Student: What surface does this nanobody cover on its target, the PTS sugar transporter subunit IIA from Lactobacillaceae?

The target sequence is: MKDYETRDNLFRSICNELENKHVIKKNFVEQLEEREKVSSTAFGRVAIPHSLQMDALKTQGYIALSPKGIKWGDNENEVNLVFLLAVNKNNKSSYRNIFDDLSQIAVDPKNIVLLIHTKTYKEFIDKLASLL

The starting binder is: QVKLEESGGGSVQAGGSLRLSCAASGHLPSNYYMGWFRQVPGKEREGVARINIFFRVAWYADSVRDRFTISQDNAKNTVYLQMNSLKLEDTAIYYCTLSWYIPGRRRARETVWGQGTQVTVSS

In silico complex, binder last:
Amino acid sequence: MKDYETRDNLFRSICNELENKHVIKKNFVEQLEEREKVSSTAFGRVAIPHSLQMDALKTQGYIALSPKGIKWGDNENEVNLVFLLAVNKNNKSSYRNIFDDLSQIAVDPKNIVLLIHTKTYKEFIDKLASLL
Amino acid sequence: QVKLEESGGGSVQAGGSLRLSCAASGHLPSNYYMGWFRQVPGKEREGVARINIFFRVAWYADSVRDRFTISQDNAKNTVYLQMNSLKLEDTAIYYCTLSWYIPGRRRARETVWGQGTQVTVSS
Repeated sequence: MKDYETRDNLFRSICNELENKHVIKKNFVEQLEEREKVSSTAFGRVAIPHSLQMDALKTQGYIALSPKGIKWGDNENEVNLVFLLAVNKNNKSSYRNIFDDLSQIAVDPKNIVLLIHTKTYKEFIDKLASLL
Repeated sequence: QVKLEESGGGSVQAGGSLRLSCAASGHLPSNYYMGWFRQVPGKEREGVARINIFFRVAWYADSVRDRFTISQDNAKNTVYLQMNSLKLEDTAIYYCTLSWYIPGRRRARETVWGQGTQVTVSS
């Protein structure tokens, strides 16, 4: 996994990757920043950044795990787990279900302890699935 | 305890608009949902709209998508349901809800229900 020091570094890096995969439009980073200005998407050690517009080309999530922590904006939490969501308007059911599942994970700090101790992508996904 | 204060119902002609309000008070969870269900007499309650207050993510039933908008005023712990282009089929009792996941219990959820607000749409 890449080591991100700040939210802005993470947004730029992930959005470049998602744009190259034709998941998002070029203005998605600005949409994420606009949403964060309304209020932080970091709840405890988990952040779920997303846009209010929900006009991505495809619906896709990106997971960043940082045991050292990511500075989430000015004077905000340090987060260890980021679920960045790009949402297409036509995927409303999938979006709702995914978001509800991630919100359930975010409200219990024990989930984060379990997830940050995984060592591979497969182990992380298997652990995540068991928590749902 | 969480308390819900509902307002804004009433009668309107088809094609008209109404706005429902629901204010939450008491010991609110740090992450919770607010929204509305509705019930036509003799039928089961159905979800209309809800929003996660912390993450600001909204959901709408297919039957109301693009006509209804849920919004929040966090300073007042209040959500609003703007109902536009109302149809006869929207006539129902609308119940405000507040719900949250219980930490430490998988899929465990608490829900508080309001008393209900009548909405009547006539031709």

Tutor: It covers a helical face running from target Y95 to V107, with neighbouring stretches around F43, H50 and L132. Numbering is sequential along each chain, without an antibody scheme. Every structure and binding outcome here is computed rather than measured.

Student: What happens in round one, with binder Y to R at position 33 and F to R at position 55?

Tutor: The modelled interaction gets far weaker, with no reliable pose. Y33 in CDR1 hydrogen-bonds to target D100, while F55 in CDR2 nestles among target T41, F43, I48, F99 and S103. Burying a charge there is probably costly, but either substitution could be responsible.

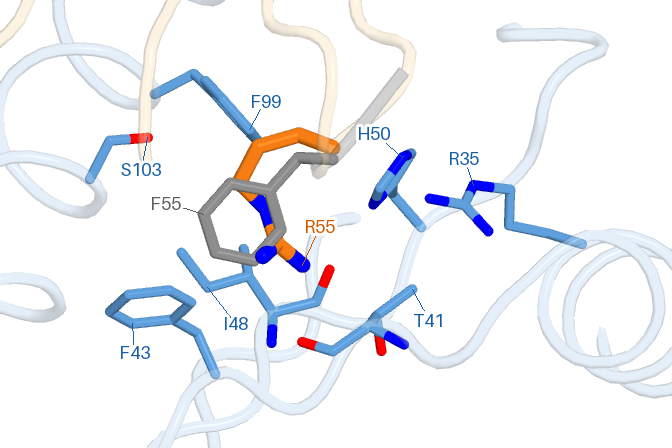
F to R at binder position 55, overlaid on the earlier pose near target F43, I48 and F99, with the old side chain gray, the new orange and target residues blue. Throughout, dashed lines are the polar contacts of just the one model drawn; a bond that most other predictions lack is treated as absent in the text.

Student: And S to R at position 30?

Tutor: It comes out behind in the prediction. Both side chains touch target F43 from CDR1. Elsewhere, contacts form and break, with binder F55 leaving F43 and R106 no longer resting on target L132, but no clear cause emerges.

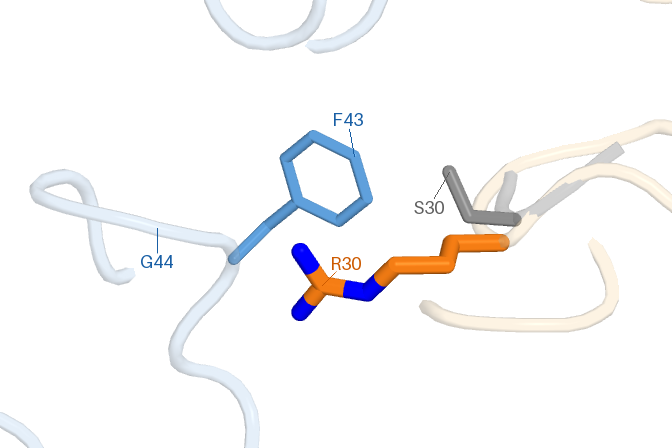
S to R at binder position 30, beside target F43 and G44.

Student: What about G to Q at position 104 with R to L at position 107?

Tutor: The pair falls far behind in the prediction, and its placement is uncertain. In the starting design these CDR3 residues hydrogen-bond through the backbone, G104 to target D108 and R107 to target Q104. Such bonds depend on loop shape, which either substitution might disturb.

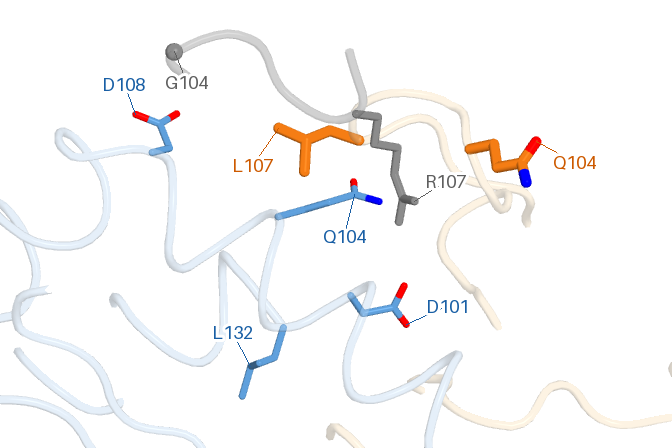
G to Q at binder position 104 and R to L at 107, near target Q104 and D108.

Student: Round four has G to R at position 104 and R to K at position 106. How does it fare?

Tutor: The modelled interaction weakens sharply, leaving no dependable pose. Binder G104 originally bonds to target D108, and R106 lies against target L132 and bonds to its backbone. Glycine allows turns that other residues resist, so its loss may matter, though this pair cannot establish that.

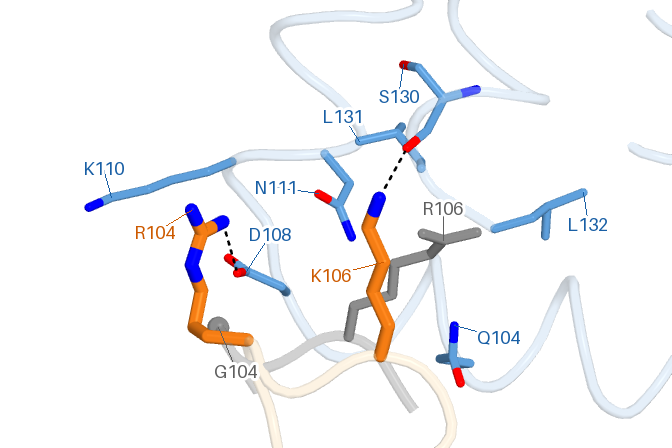
G to R at binder position 104 and R to K at 106, near target D108 and L132.

Student: What does N to L at position 31 do?

Tutor: The modelled interaction gets stronger, making this the best design so far. Asparagine touches target F43 and V107; leucine keeps both and adds S103. A nonpolar side chain plausibly suits those two greasy neighbours. Binder Y33 and N52 also gain hydrogen bonds to target S103, although F55 loses touch with F43.

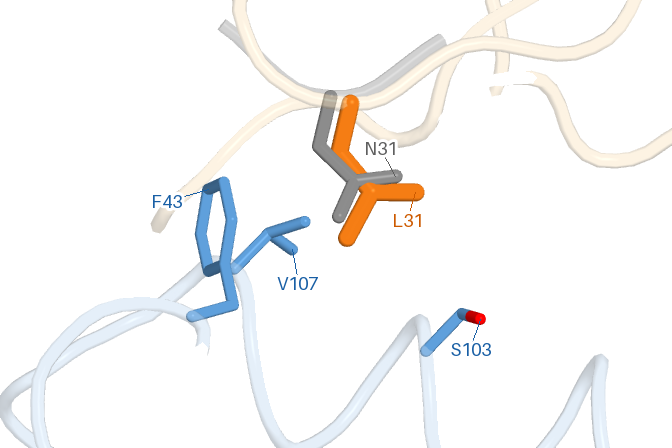
N to L at binder position 31, among target F43, S103 and V107.

Student: With L31 in place, how about P to T at position 103 and G to A at position 104?

Tutor: They come out far behind in the prediction, without a trustworthy pose. Binder P103 only grazes target V107 and D108, while G104 supplies the backbone bond to D108. Proline and glycine may matter mainly by shaping the turn, but their effects are not separated here.

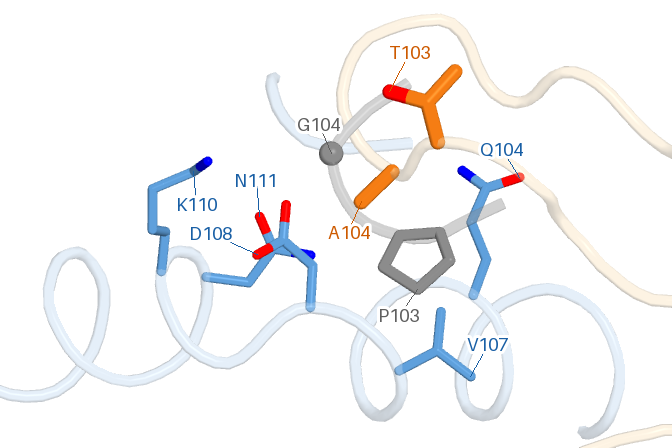
P to T at binder position 103 and G to A at 104, overlaid on the earlier pose near target V107 and D108.

Student: And L to F at position 31?

Tutor: That weakens the modelled interaction, so leucine stays. The ring keeps target F43 and V107 but trades S103 for A106, and binder R106 loses contact with target L131. A bulkier, flatter side chain may fit this spot less well.

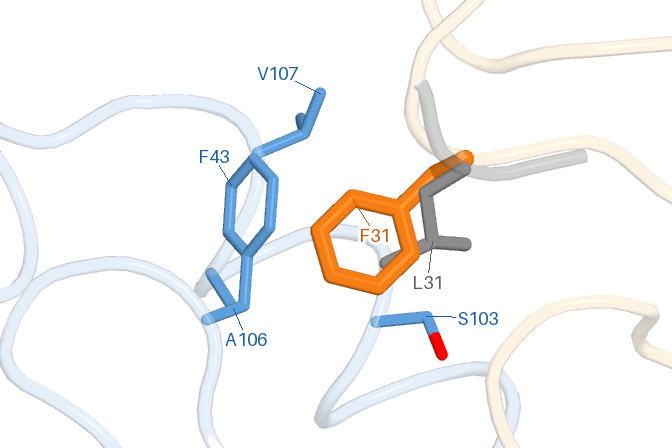
L to F at binder position 31, near target F43, S103, A106 and V107.

Student: What follows from Y to N at position 101?

Tutor: The prediction puts it far behind. Binder Y101 in CDR3 rests on target Q104, whereas asparagine finds no consistent contact and the binder adopts another pose. The ring's broad surface probably helps seat the loop.

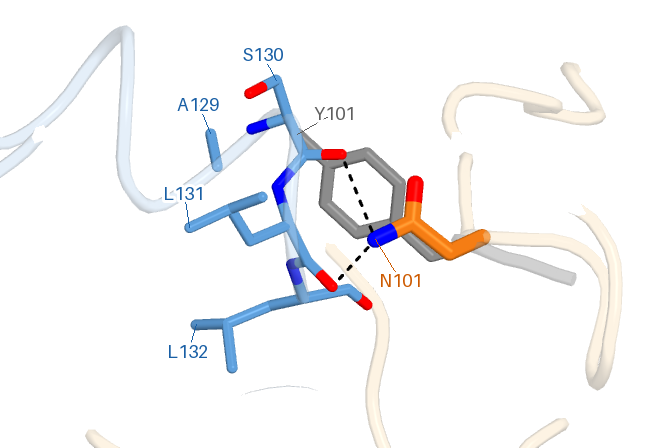
Y to N at binder position 101, with the old binder overlaid on the new pose, near target A129, S130, L131 and L132.

Student: How does R to Y at position 56 compare?

Tutor: The modelled interaction is essentially unchanged, and arginine stays. Both residues lie against target R35 and V38. Tyrosine removes the like-charge pairing with R35 but gives up a hydrogen bond to target S39, and binder Y33 and R106 each lose a contact. These effects may cancel.

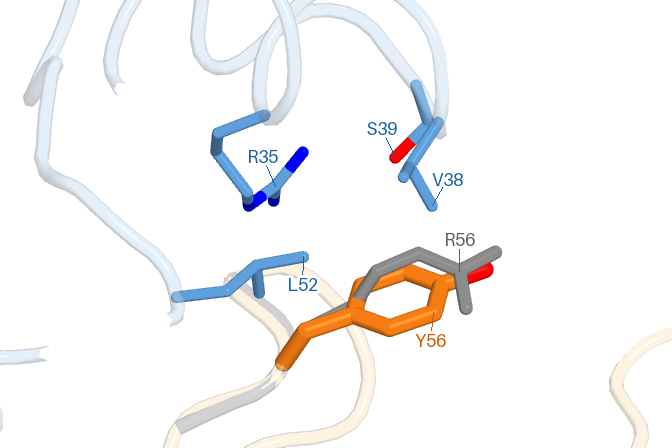
R to Y at binder position 56, beside target R35, V38 and S39.

Student: Round ten combines S to R at position 30 with R to K at position 106. What is the outcome?

Tutor: It comes out ahead in the prediction and becomes the best design so far. Position 30 still touches target F43. At 106, arginine reaches target S130, L131 and L132; lysine keeps the bond to S130's backbone and the contact with L131. Binder Y101 also picks up target S103.

These contacts don't explain the gain. R30 alone falls behind in round two, but that design lacks L31, so neither substitution can take the credit.

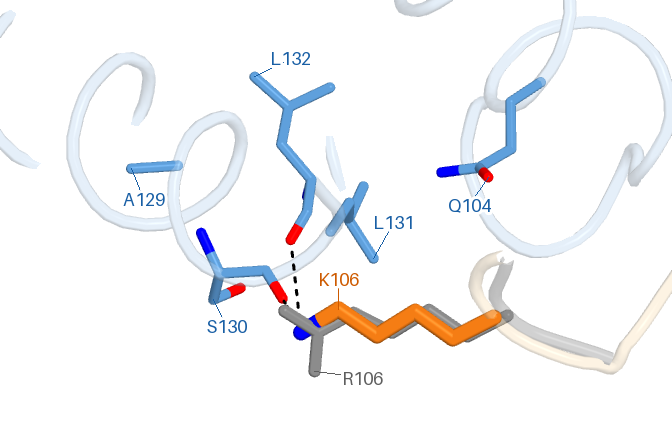
R to K at binder position 106, near target S130, L131 and L132.

Student: Building on that design, what about L to R at position 31?

Tutor: The modelled interaction becomes much weaker, with no settled pose. Leucine fits against target F43, S103 and V107, and a long, charged side chain probably suits that largely nonpolar patch poorly.

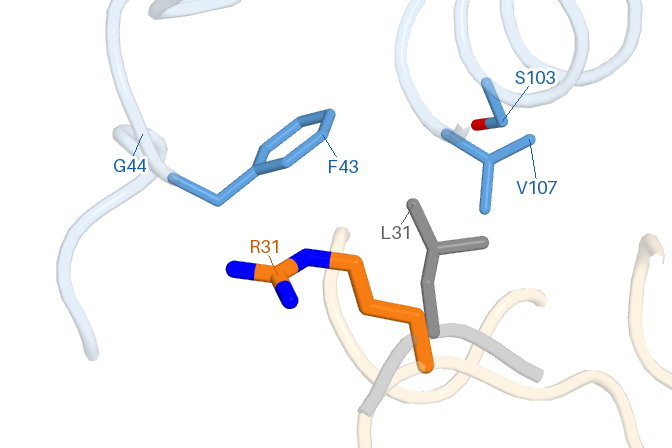
L to R at binder position 31, near target F43, S103 and V107.

Student: And A to P at position 58?

Tutor: It finishes about level in the prediction, so alanine remains. Both residues make a backbone hydrogen bond from CDR2 to target Y95. Proline also touches target M54, with no evident benefit.

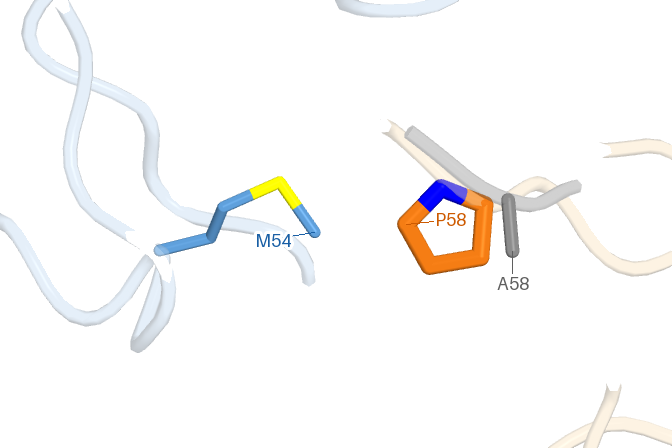
A to P at binder position 58, beside target M54.

Student: What comes of L to N at position 31 together with Y to F at position 101?

Tutor: This design lands far behind in the prediction and has no credible pose. It replaces the leucine against target F43, S103 and V107, and removes the hydroxyl from the ring against target S103 and Q104. Round five makes the leucine's loss a suspect, although the starting design holds a pose with asparagine.

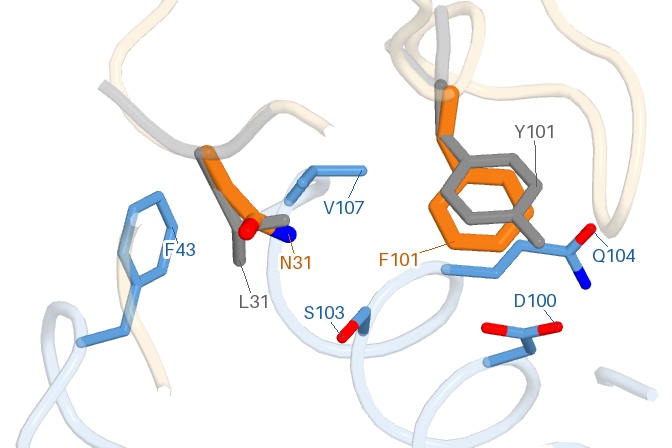
L to N at binder position 31 and Y to F at 101, overlaid on the earlier pose near target F43, S103, Q104 and V107.

Student: What about R to L at position 30?

Tutor: The modelled interaction gets weaker, and R30 is kept. Leucine touches target F43 just as arginine and serine do, so the contacts leave the difference unexplained.

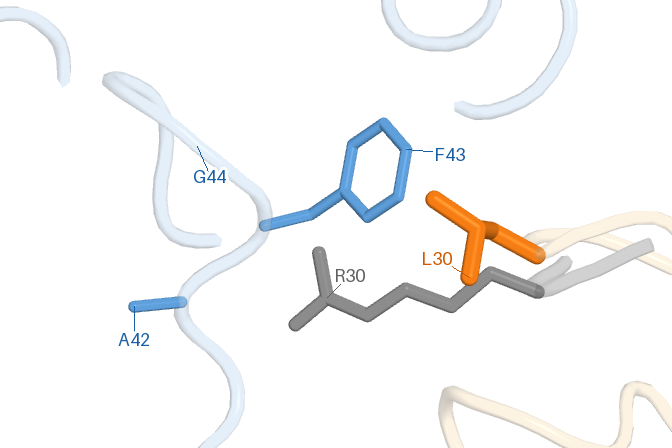
R to L at binder position 30, near target A42, F43 and G44.

Student: And Y to F at position 101 alone?

Tutor: It moves ahead in the prediction and is carried forward. Phenylalanine keeps target S103 and Q104 and adds D100, perhaps because the ring settles more closely without its hydroxyl. This points to asparagine at 31, at least in that combination, as the problem in round thirteen.

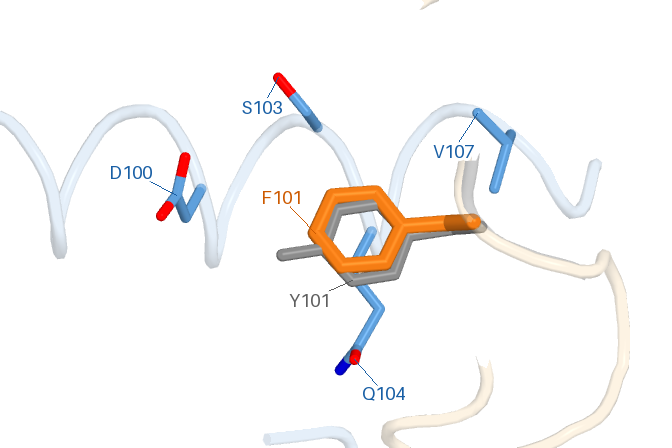
Y to F at binder position 101, near target D100, S103, Q104 and V107.

Student: Which design is best overall?

Tutor: The one carrying R30, L31, F101 and K106, whose modelled interaction is far stronger than the starting design's, with a confidently predicted interface.

Its sequence is: QVKLEESGGGSVQAGGSLRLSCAASGHLPRLYYMGWFRQVPGKEREGVARINIFFRVAWYADSVRDRFTISQDNAKNTVYLQMNSLKLEDTAIYYCTLSWFIPGRKRARETVWGQGTQVTVSS

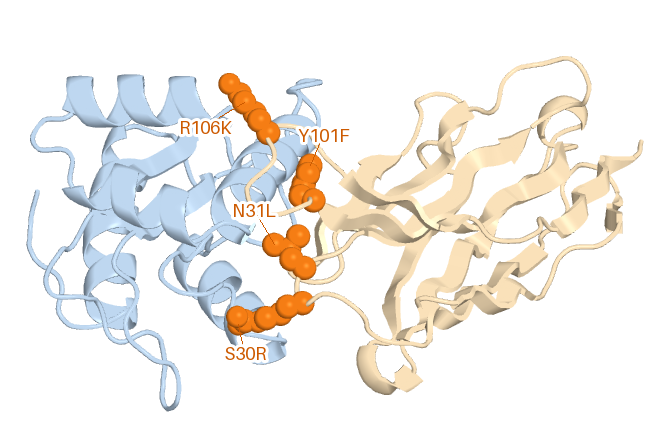
The final complex, with the target pale blue, the binder pale orange and side chains that differ from the start as orange spheres.

Student: So what does this target want from a binder?

Tutor: The predictions favor a medium-sized nonpolar residue at binder 31, against target F43 and V107, and an aromatic ring at 101, preferably phenylalanine, against target D100, S103 and Q104. They favor R30 with K106 once L31 is present, for unclear reasons.

In the model, binder F54, F55 and V57 cover the surface around target F43, I48, H50 and F99, while Y33 and R50 meet target D100 with a hydrogen bond and a salt bridge. None of these is tested alone. Positions 56 and 58 tolerate the substitutions tried, without predicted gain.

The predictions argue against asparagine, phenylalanine or arginine at 31, leucine at 30, asparagine at 101, and arginines at 33 and 55 together. They also favor preserving the CDR3 turn beside target D108: every variant replacing binder G104 lacks a reliable pose, though each carries a second substitution.